Nanobody mutations against the bacteriocin immunity protein of Brochothrix

Target, the Brochothrix bacteriocin immunity protein or a domain of it: MVNWYASGDERAKEAVKLISETIDTLSKNNHTPLITVLKEGYKELEKPTQSPALILSRLQLSISGCLMKNDIILSNESQKLLSQLSALSHIRYGS

Starting binder, a nanobody numbered sequentially along its chain: QVQLQESGGGLVQAGGSLRLSCAASGNDFGSYYRGWYRQAPGKEREFVAAIWGRRVTDYADSVKGRFTISRDNAKNTVYLQMNSLKPEDTAVYYCASRDDKYWGQGTQVTVSS

Here is the predicted structure of the unmutated complex.
């Protein structure tokens, strides 16, 4: 069973949880640019000026750009968490 | 609704140490951010330290090397270990969760010369 989110507030709550868990798998020695991007996404989701779906879509672009620009290598755990976060930007009932 | 309770403040001589605690209770749905802020009389509230999850920390320049933030997830409690205290550290210290959305009542720290 996949989790269903009926509102943007519920999506935002799950997103901030995943962001925090992802940060816990990262190190300042190797992942500072990604940690910065994730902190910014967290703050925006906590005080949204746009819908959570739009915030998450922009966050995914920032994450992807950050990973490519900085040649960041992620652990399997970090990759799994980021994949779960990415899935929230595309969530549909039954998806 | 989350409720935050600070404790551990008091009067201490310069050079001394205090450990503040921030216990969270209520419906704290997945919030992993905890921040410490302080407000001295006649001044605006300023950032002191924050912890993101279990190990990523941020500190204000004025407290780096003297203060350490940590958390005990089993107790849902965040600590601020304050060493080498100075009179300019005198303030009411506030714990915050989810940015500035949830705040505690504050605990007074007074550092005498």
């Amino acid at each position: 069973m996949v989790n269903w989110y009926a509102s943007g507030d519920e999506r935002a709550k799950e997103a901030v949880k995943l962001i925090s868990e992802t940060i816990d798998t990262l190190s300042k020695n190797n992942h500072t640019p990604l940690i910065t991007v994730l902190k910014e996404g967290y703050k925006e989701l906590e005080k949204p000026t746009q819908s959570p779906a739009l915030i998450l879509s922009r966050l995914q672009l920032s994450i992807s750009g950050c990973l490519m620009k900085n040649d960041i290598i992620l652990s399997n755990e970090s990759q799994k968490l980021l994949s779960q976060l990415s899935a929230l930007s595309h969530i549909r009932y039954g998806s | 609704q989350v409720q935050l309770q600070e404790s551990g403040g008091g009067l201490v001589q310069a050079g001394g140490s205090l450990r503040l605690s921030c216990a969270a209770s209520g419906n704290d749905f997945g919030s992993y951010y905890r921040g410490w802020y302080r407000q001295a009389p006649g001044k605006e509230r300023e950032f002191v330290a924050a912890i993101w999850g279990r190990r990523v920390t941020d500190y204000a320049d004025s407290v780096k090397g003297r203060f350490t933030i940590s958390r005990d997830n089993a107790k849902n409690t965040v600590y601020l270990q304050m060493n080498s205290l100075k009179p300019e550290d005198t303030a009411v210290y506030y714990c915050a969760s989810r940015d500035d959305k949830y705040w505690g009542q504050g605990t007074q720290v007074t550092v005498s010369s």

All structures and binding outcomes described here were computed, not measured.

1. Given S31→T + D100→G, the starting binder was predicted to bind the target better. In CDR1, S31 had grazed the target's Y42, whereas T31 grazed S20 and E21. In CDR3, D100 had formed a salt bridge with the target's K47, and G100 made no steady contact. These contacts did not explain the gain, but they suggested that the salt bridge was dispensable. This mutant became the parent, the design on which further mutations were made.

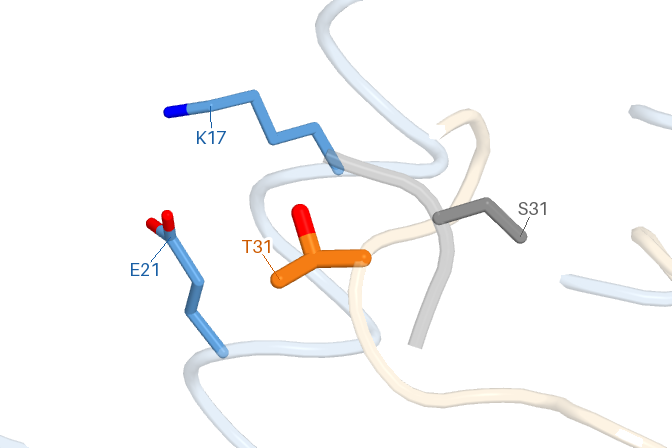
S31→T near target K17 and E21, with the old binder laid onto the new pose, the old side chain gray, the new one orange and target residues blue. Each close-up shows one of several predicted models, with close polar atoms joined by dashes; the discussion ignores those that don't recur across predictions.

2. The Y32→A + R55→Y mutant showed greatly reduced predicted binding. Y32 in CDR1 had rested against the target's helical S20, while R55 in CDR2 had only brushed D24, T25 and L26. The mutant could not be placed reliably on the target. Alanine probably removed useful ring surface, although exchanging a positive arginine near the acidic D24 may also have cost something. The parent was kept.

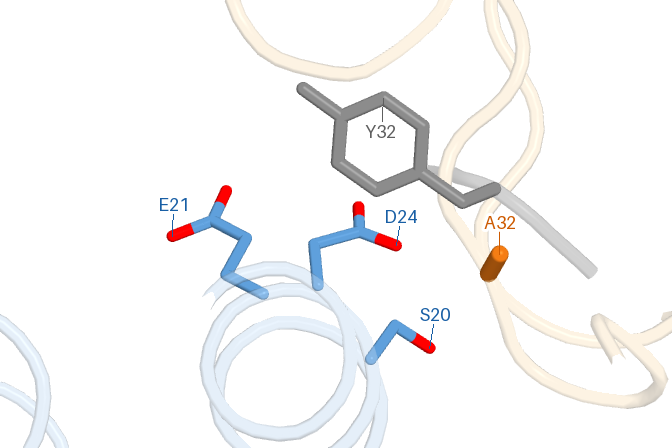
Y32→A, shown with target S20, E21 and D24.

3. With R98→V + K101→N, both in CDR3, the binder was predicted to be inferior to the parent. R98 had lain against the target's E46 and formed a salt bridge with it; the uncharged V98 packed against Y42 and K43 instead. N101 hydrogen-bonded to E46, which K101 had only skimmed, and touched K47. The binder's D99 also lost its packing against target Y42. The new contacts apparently did not make up for those lost, and neither mutation was retained.

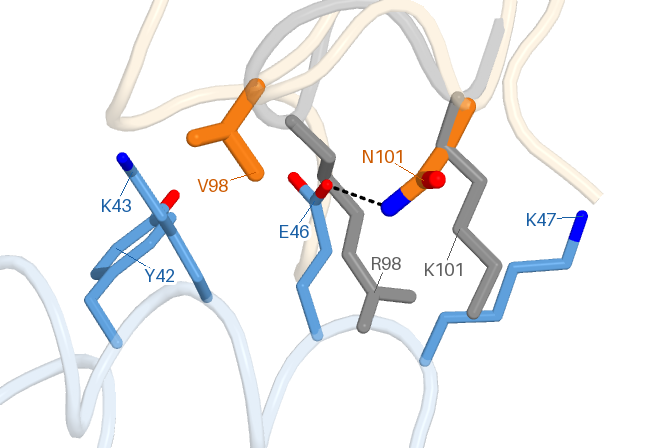
R98→V + K101→N with target Y42, K43, E46 and K47, the old binder laid onto the new pose.

4. With Y33→W + D99→V, predicted binding went up. In CDR1, W33 preserved the packing of Y33 against the target's Y42 and added a backbone hydrogen bond to that residue. In CDR3, V99 packed against the target's Y42 and K43, as D99 had, and gained a backbone hydrogen bond to K47. A broad indole and a nonpolar valine plausibly suited the tyrosine ring, since covering a carboxylate carries a cost in lost hydration. Both mutations entered the parent, their separate contributions unknown.

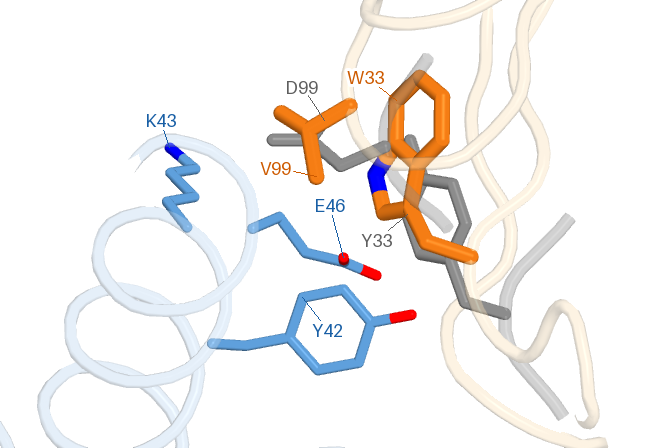
Y33→W + D99→V, shown with target Y42, K43 and E46.

5. When R55→V + V99→P was introduced into the parent, predicted binding was severely weakened. R55 had hydrogen-bonded to the backbone of the target's D24, and V99 had combined packing on Y42 and K43 with its backbone bond to K47. No dependable model of the complex emerged. A valine side chain cannot donate a hydrogen bond, and proline restricts a loop and lacks an amide hydrogen, so either change could have been responsible. The parent stood.

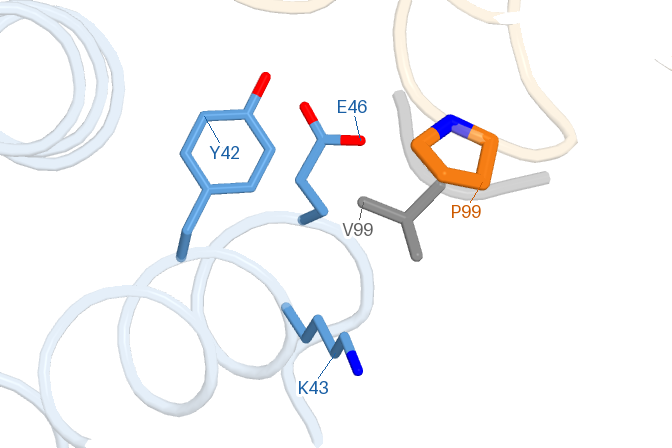
V99→P, shown with target Y42, K43 and E46.

6. Given D28→T + V56→L, the binder was expected to bind the target better. Position 28 of CDR1 made no steady contact before or after. In CDR2, V56 had packed against the target's I23, and the longer L56 also reached K28 in a target loop. Elsewhere, the binder's V99 gained packing against target E46. The extra surface may have helped, but an indirect effect of removing the charge of D28 was also possible. Both mutations were carried forward.

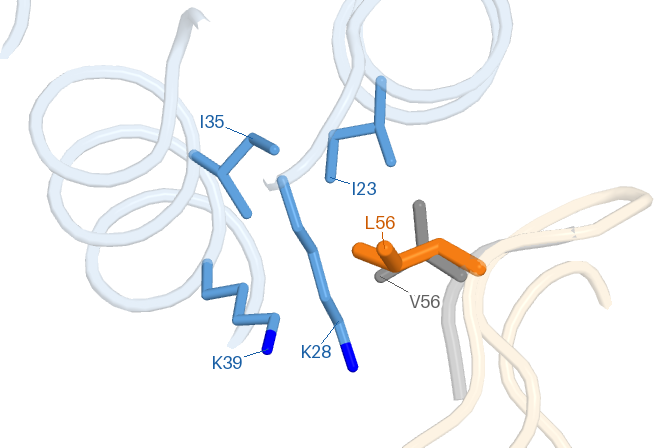
V56→L, shown with target I23, K28, I35 and K39.

7. The Y32→L + R54→Y mutant showed a steep fall in predicted binding. Y32 had lain across the target's K17 and S20, one helical turn apart. R54 in CDR2 had packed against the target's D24 and made a backbone hydrogen bond with it. The mutant's position on the target was uncertain. Leucine offered no flat ring, and tyrosine no positive charge to complement the aspartate; either loss may have mattered. Both mutations were dropped.

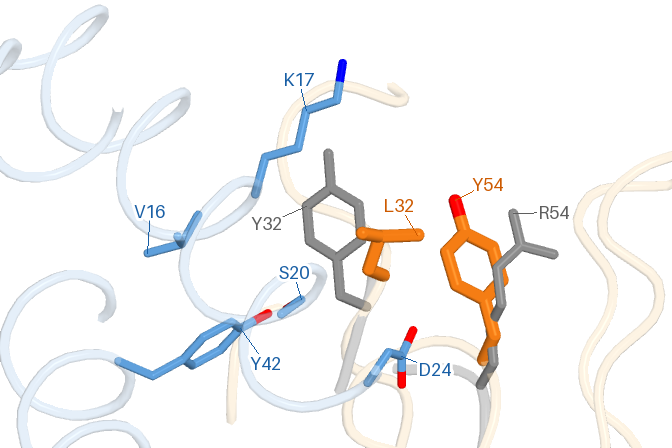
Y32→L + R54→Y, shown with target V16, K17, S20, D24 and Y42.

8. With W52→Y + V99→W, the binder was predicted to be far inferior to the parent. W52 in CDR2 had spanned the target's I23, K39, Y42 and K43, where an indole could cover both nonpolar side chains and the hydrocarbon stems of lysines. V99 had also met Y42 and K43, along with E46 and K47. No reliable binding mode was found. Shrinking one side chain while enlarging the other presumably spoiled their fit to this shared patch, and the parent was kept.

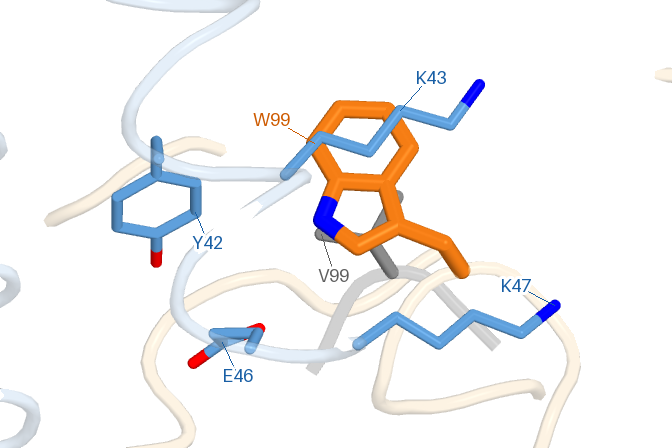
V99→W, shown with target Y42, K43, E46 and K47.

9. With F29→W + W33→Y, both in CDR1, predicted binding went down sharply. W29 packed against the target's K13 as F29 had, and Y33 kept both the packing and the backbone hydrogen bond to Y42. The binder's R54 gained a salt bridge with target D24, while V99 lost its packing against E46. Such modest changes did not account for so large a fall, although the result was consistent with a preference for tryptophan at 33. The mutant was set aside.

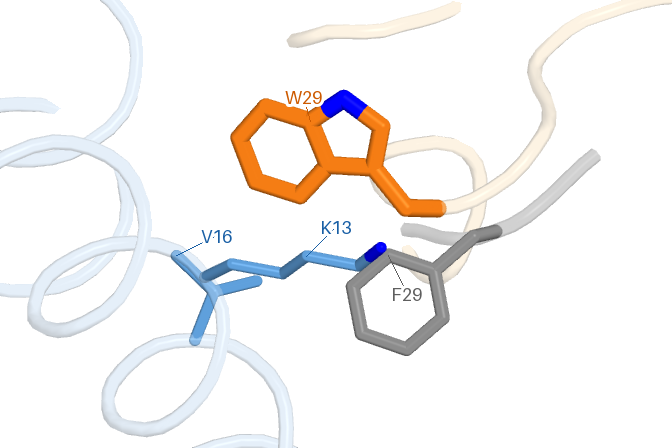
F29→W, shown with target K13 and V16.

10. When F29→Y + Y32→N was introduced, predicted binding was greatly weakened. The parent's F29 had leaned on the target's K13, and Y32 on K17 and S20. The mutant could not be positioned with any certainty. F29→Y merely added a hydroxyl, whereas Y32→N replaced a ring with a short polar amide, making position 32 the likelier cause. The parent remained unchanged.

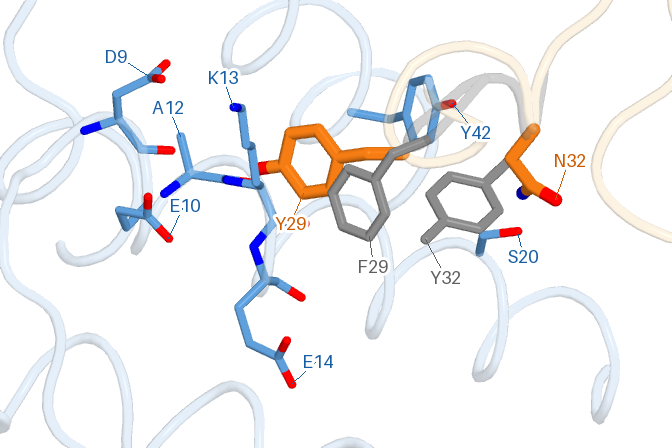
F29→Y + Y32→N with nearby target residues including K13, S20 and Y42, the mutant laid onto the parent's pose.

11. Given F29→W + Y32→Q, the binder was predicted to bind the target far worse. The mutations altered the same contacts with the target's K13, K17 and S20, and again no trustworthy complex was obtained. Glutamine reached farther than asparagine but still lacked an aromatic face. W29 had also been present in mutant 9, however, so the loss could not be assigned to position 32 alone. Neither mutation was kept.

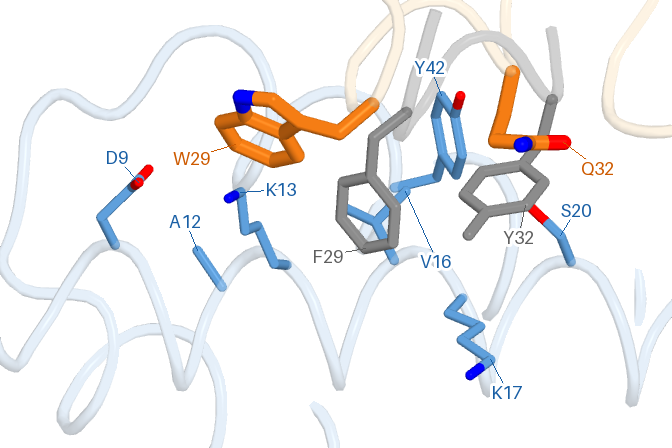
F29→W + Y32→Q, shown with target residues including K13, V16, K17, S20 and Y42.

12. The Y32→L + D58→G mutant showed much lower predicted binding. Besides replacing the ring that met the target's K17 and S20, it removed a CDR2 carboxylate that had formed salt bridges with the target's K28 and K39. Its placement was unresolved. Glycine could offer those lysines no charge, though L32 had accompanied a similar loss in mutant 7 with D58 intact. The parent was retained.

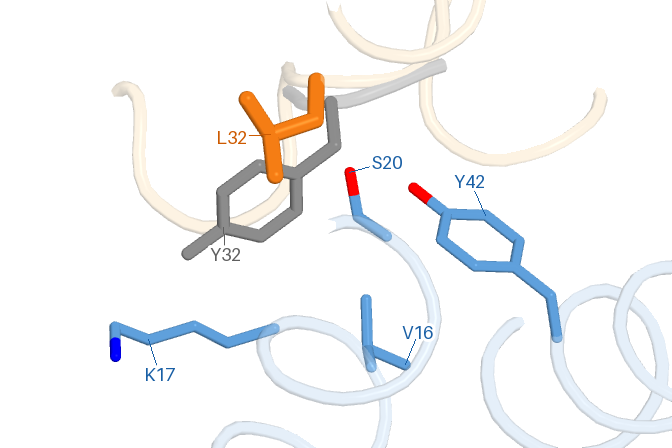
Y32→L with target V16, K17, S20 and Y42, the mutant laid onto the parent's pose.

13. With L56→V + G100→D, which restored two starting residues, the binder was predicted to be inferior to the parent. V56 kept the contact with the target's I23 and exchanged K28 for I35. D100 recovered the salt bridge with target K47, which G100 had only grazed, but the binder's V99 lost its backbone hydrogen bond to that lysine. An exposed salt bridge often contributes little, and glycine may have let CDR3 settle more favorably. The parent kept L56 and G100.

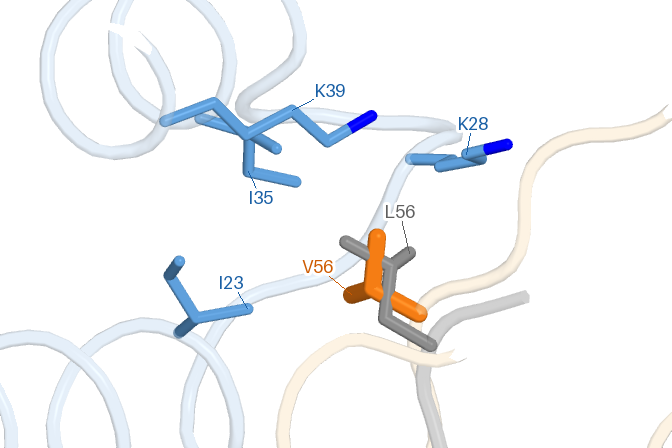
L56→V, shown with target I23, K28, I35 and K39.

14. With W33→R + D58→Q, predicted binding dropped steeply. W33 had provided packing and a backbone hydrogen bond to the target's Y42, and D58 had paired with K28 and K39. The mutant had no well-defined position on the target. Removing a negative charge and adding a positive one probably suited this lysine-rich surface poorly, and the loss of the indole may have compounded the effect. Both mutations were discarded.

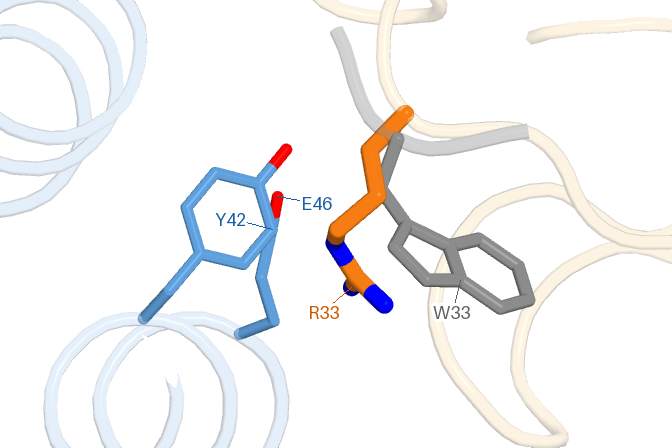
W33→R with target Y42 and E46, the mutant laid onto the parent's pose.

15. When F29→D + L56→V was introduced, predicted binding improved. D29 gave up the packing of F29 against the target's K13 and made no steady contact, while V56 retained I23 but no longer reached K28. The contacts therefore did not explain the gain, although longer-range attraction between D29 and the target's lysines was conceivable. Valine at 56 was evidently acceptable, which pointed toward D100 as the liability in mutant 13. This mutant became the parent.

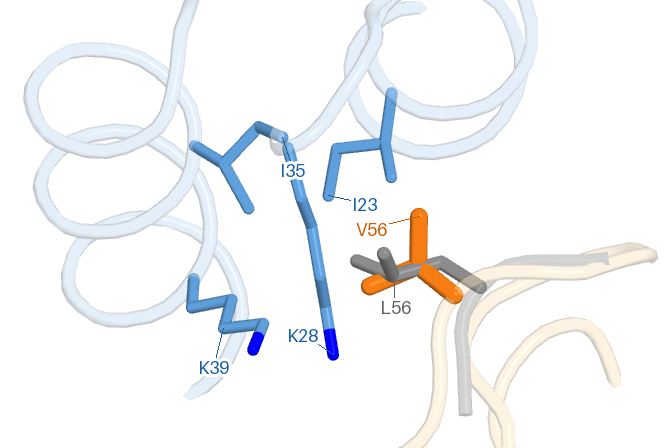
L56→V, shown with target I23, K28, I35 and K39.

16. Given Y32→P + R98→D, the binder was expected to bind the target far worse. In this parent, Y32 had packed against the target's V16, K17, S20 and Y42, and R98 had held its salt bridge with E46. No credible complex was modelled. Proline removed the aromatic ring and constrained CDR1, while aspartate presumably set a negative charge near the glutamate. Either could have caused the loss, and the parent was kept.

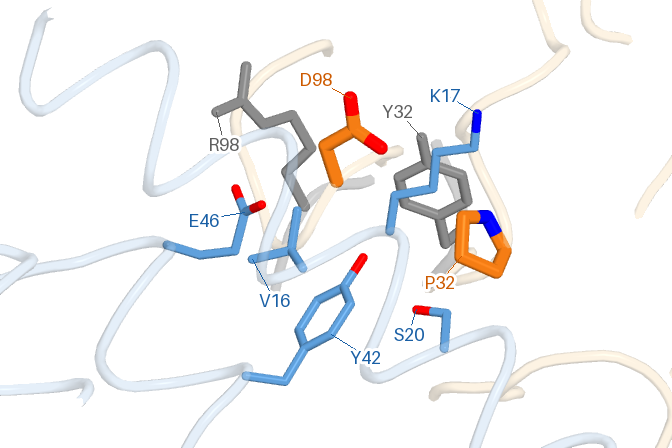
Y32→P + R98→D, shown with target V16, K17, S20, Y42 and E46.

The best design was mutant 15, which carried D28→T + F29→D + S31→T + Y33→W + D99→V + D100→G. It was predicted to bind far better than the starting nanobody, and its interface was modelled with confidence.

Final binder: QVQLQESGGGLVQAGGSLRLSCAASGNTDGTYWRGWYRQAPGKEREFVAAIWGRRVTDYADSVKGRFTISRDNAKNTVYLQMNSLKPEDTAVYYCASRVGKYWGQGTQVTVSS

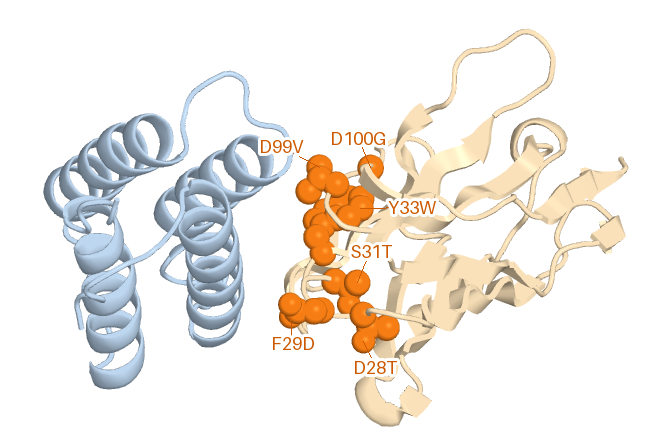
The whole final complex, with the target pale blue, the binder pale orange and the side chains that differ from the start as orange spheres.

Because mutations always came in pairs, preferences at single positions remained inferences. The predictions favored a binder that gathered aromatic and nonpolar side chains around the target's Y42. The binder's Y32 joined that residue to the helix bearing V16, K17 and S20, W33 packed against it, W52 spanned it together with I23, K39 and K43, and the compact V99 extended the contact to E46 and K47. Either valine or leucine at binder position 56 served against target I23.

Around this core, the predictions favored complementary charges and hydrogen bonds: binder R98 for target E46, D58 for K39, and R54 and R55 near D24, with T57 making a backbone hydrogen bond to K28. Glycine appeared preferable to aspartate at binder position 100, and position 29 needed no aromatic ring. The changes to avoid, as judged by predicted binding, were replacing Y32 with a nonaromatic residue, giving up W33 or W52, placing proline or tryptophan at 99, and removing the charges at 54, 55, 58 or 98.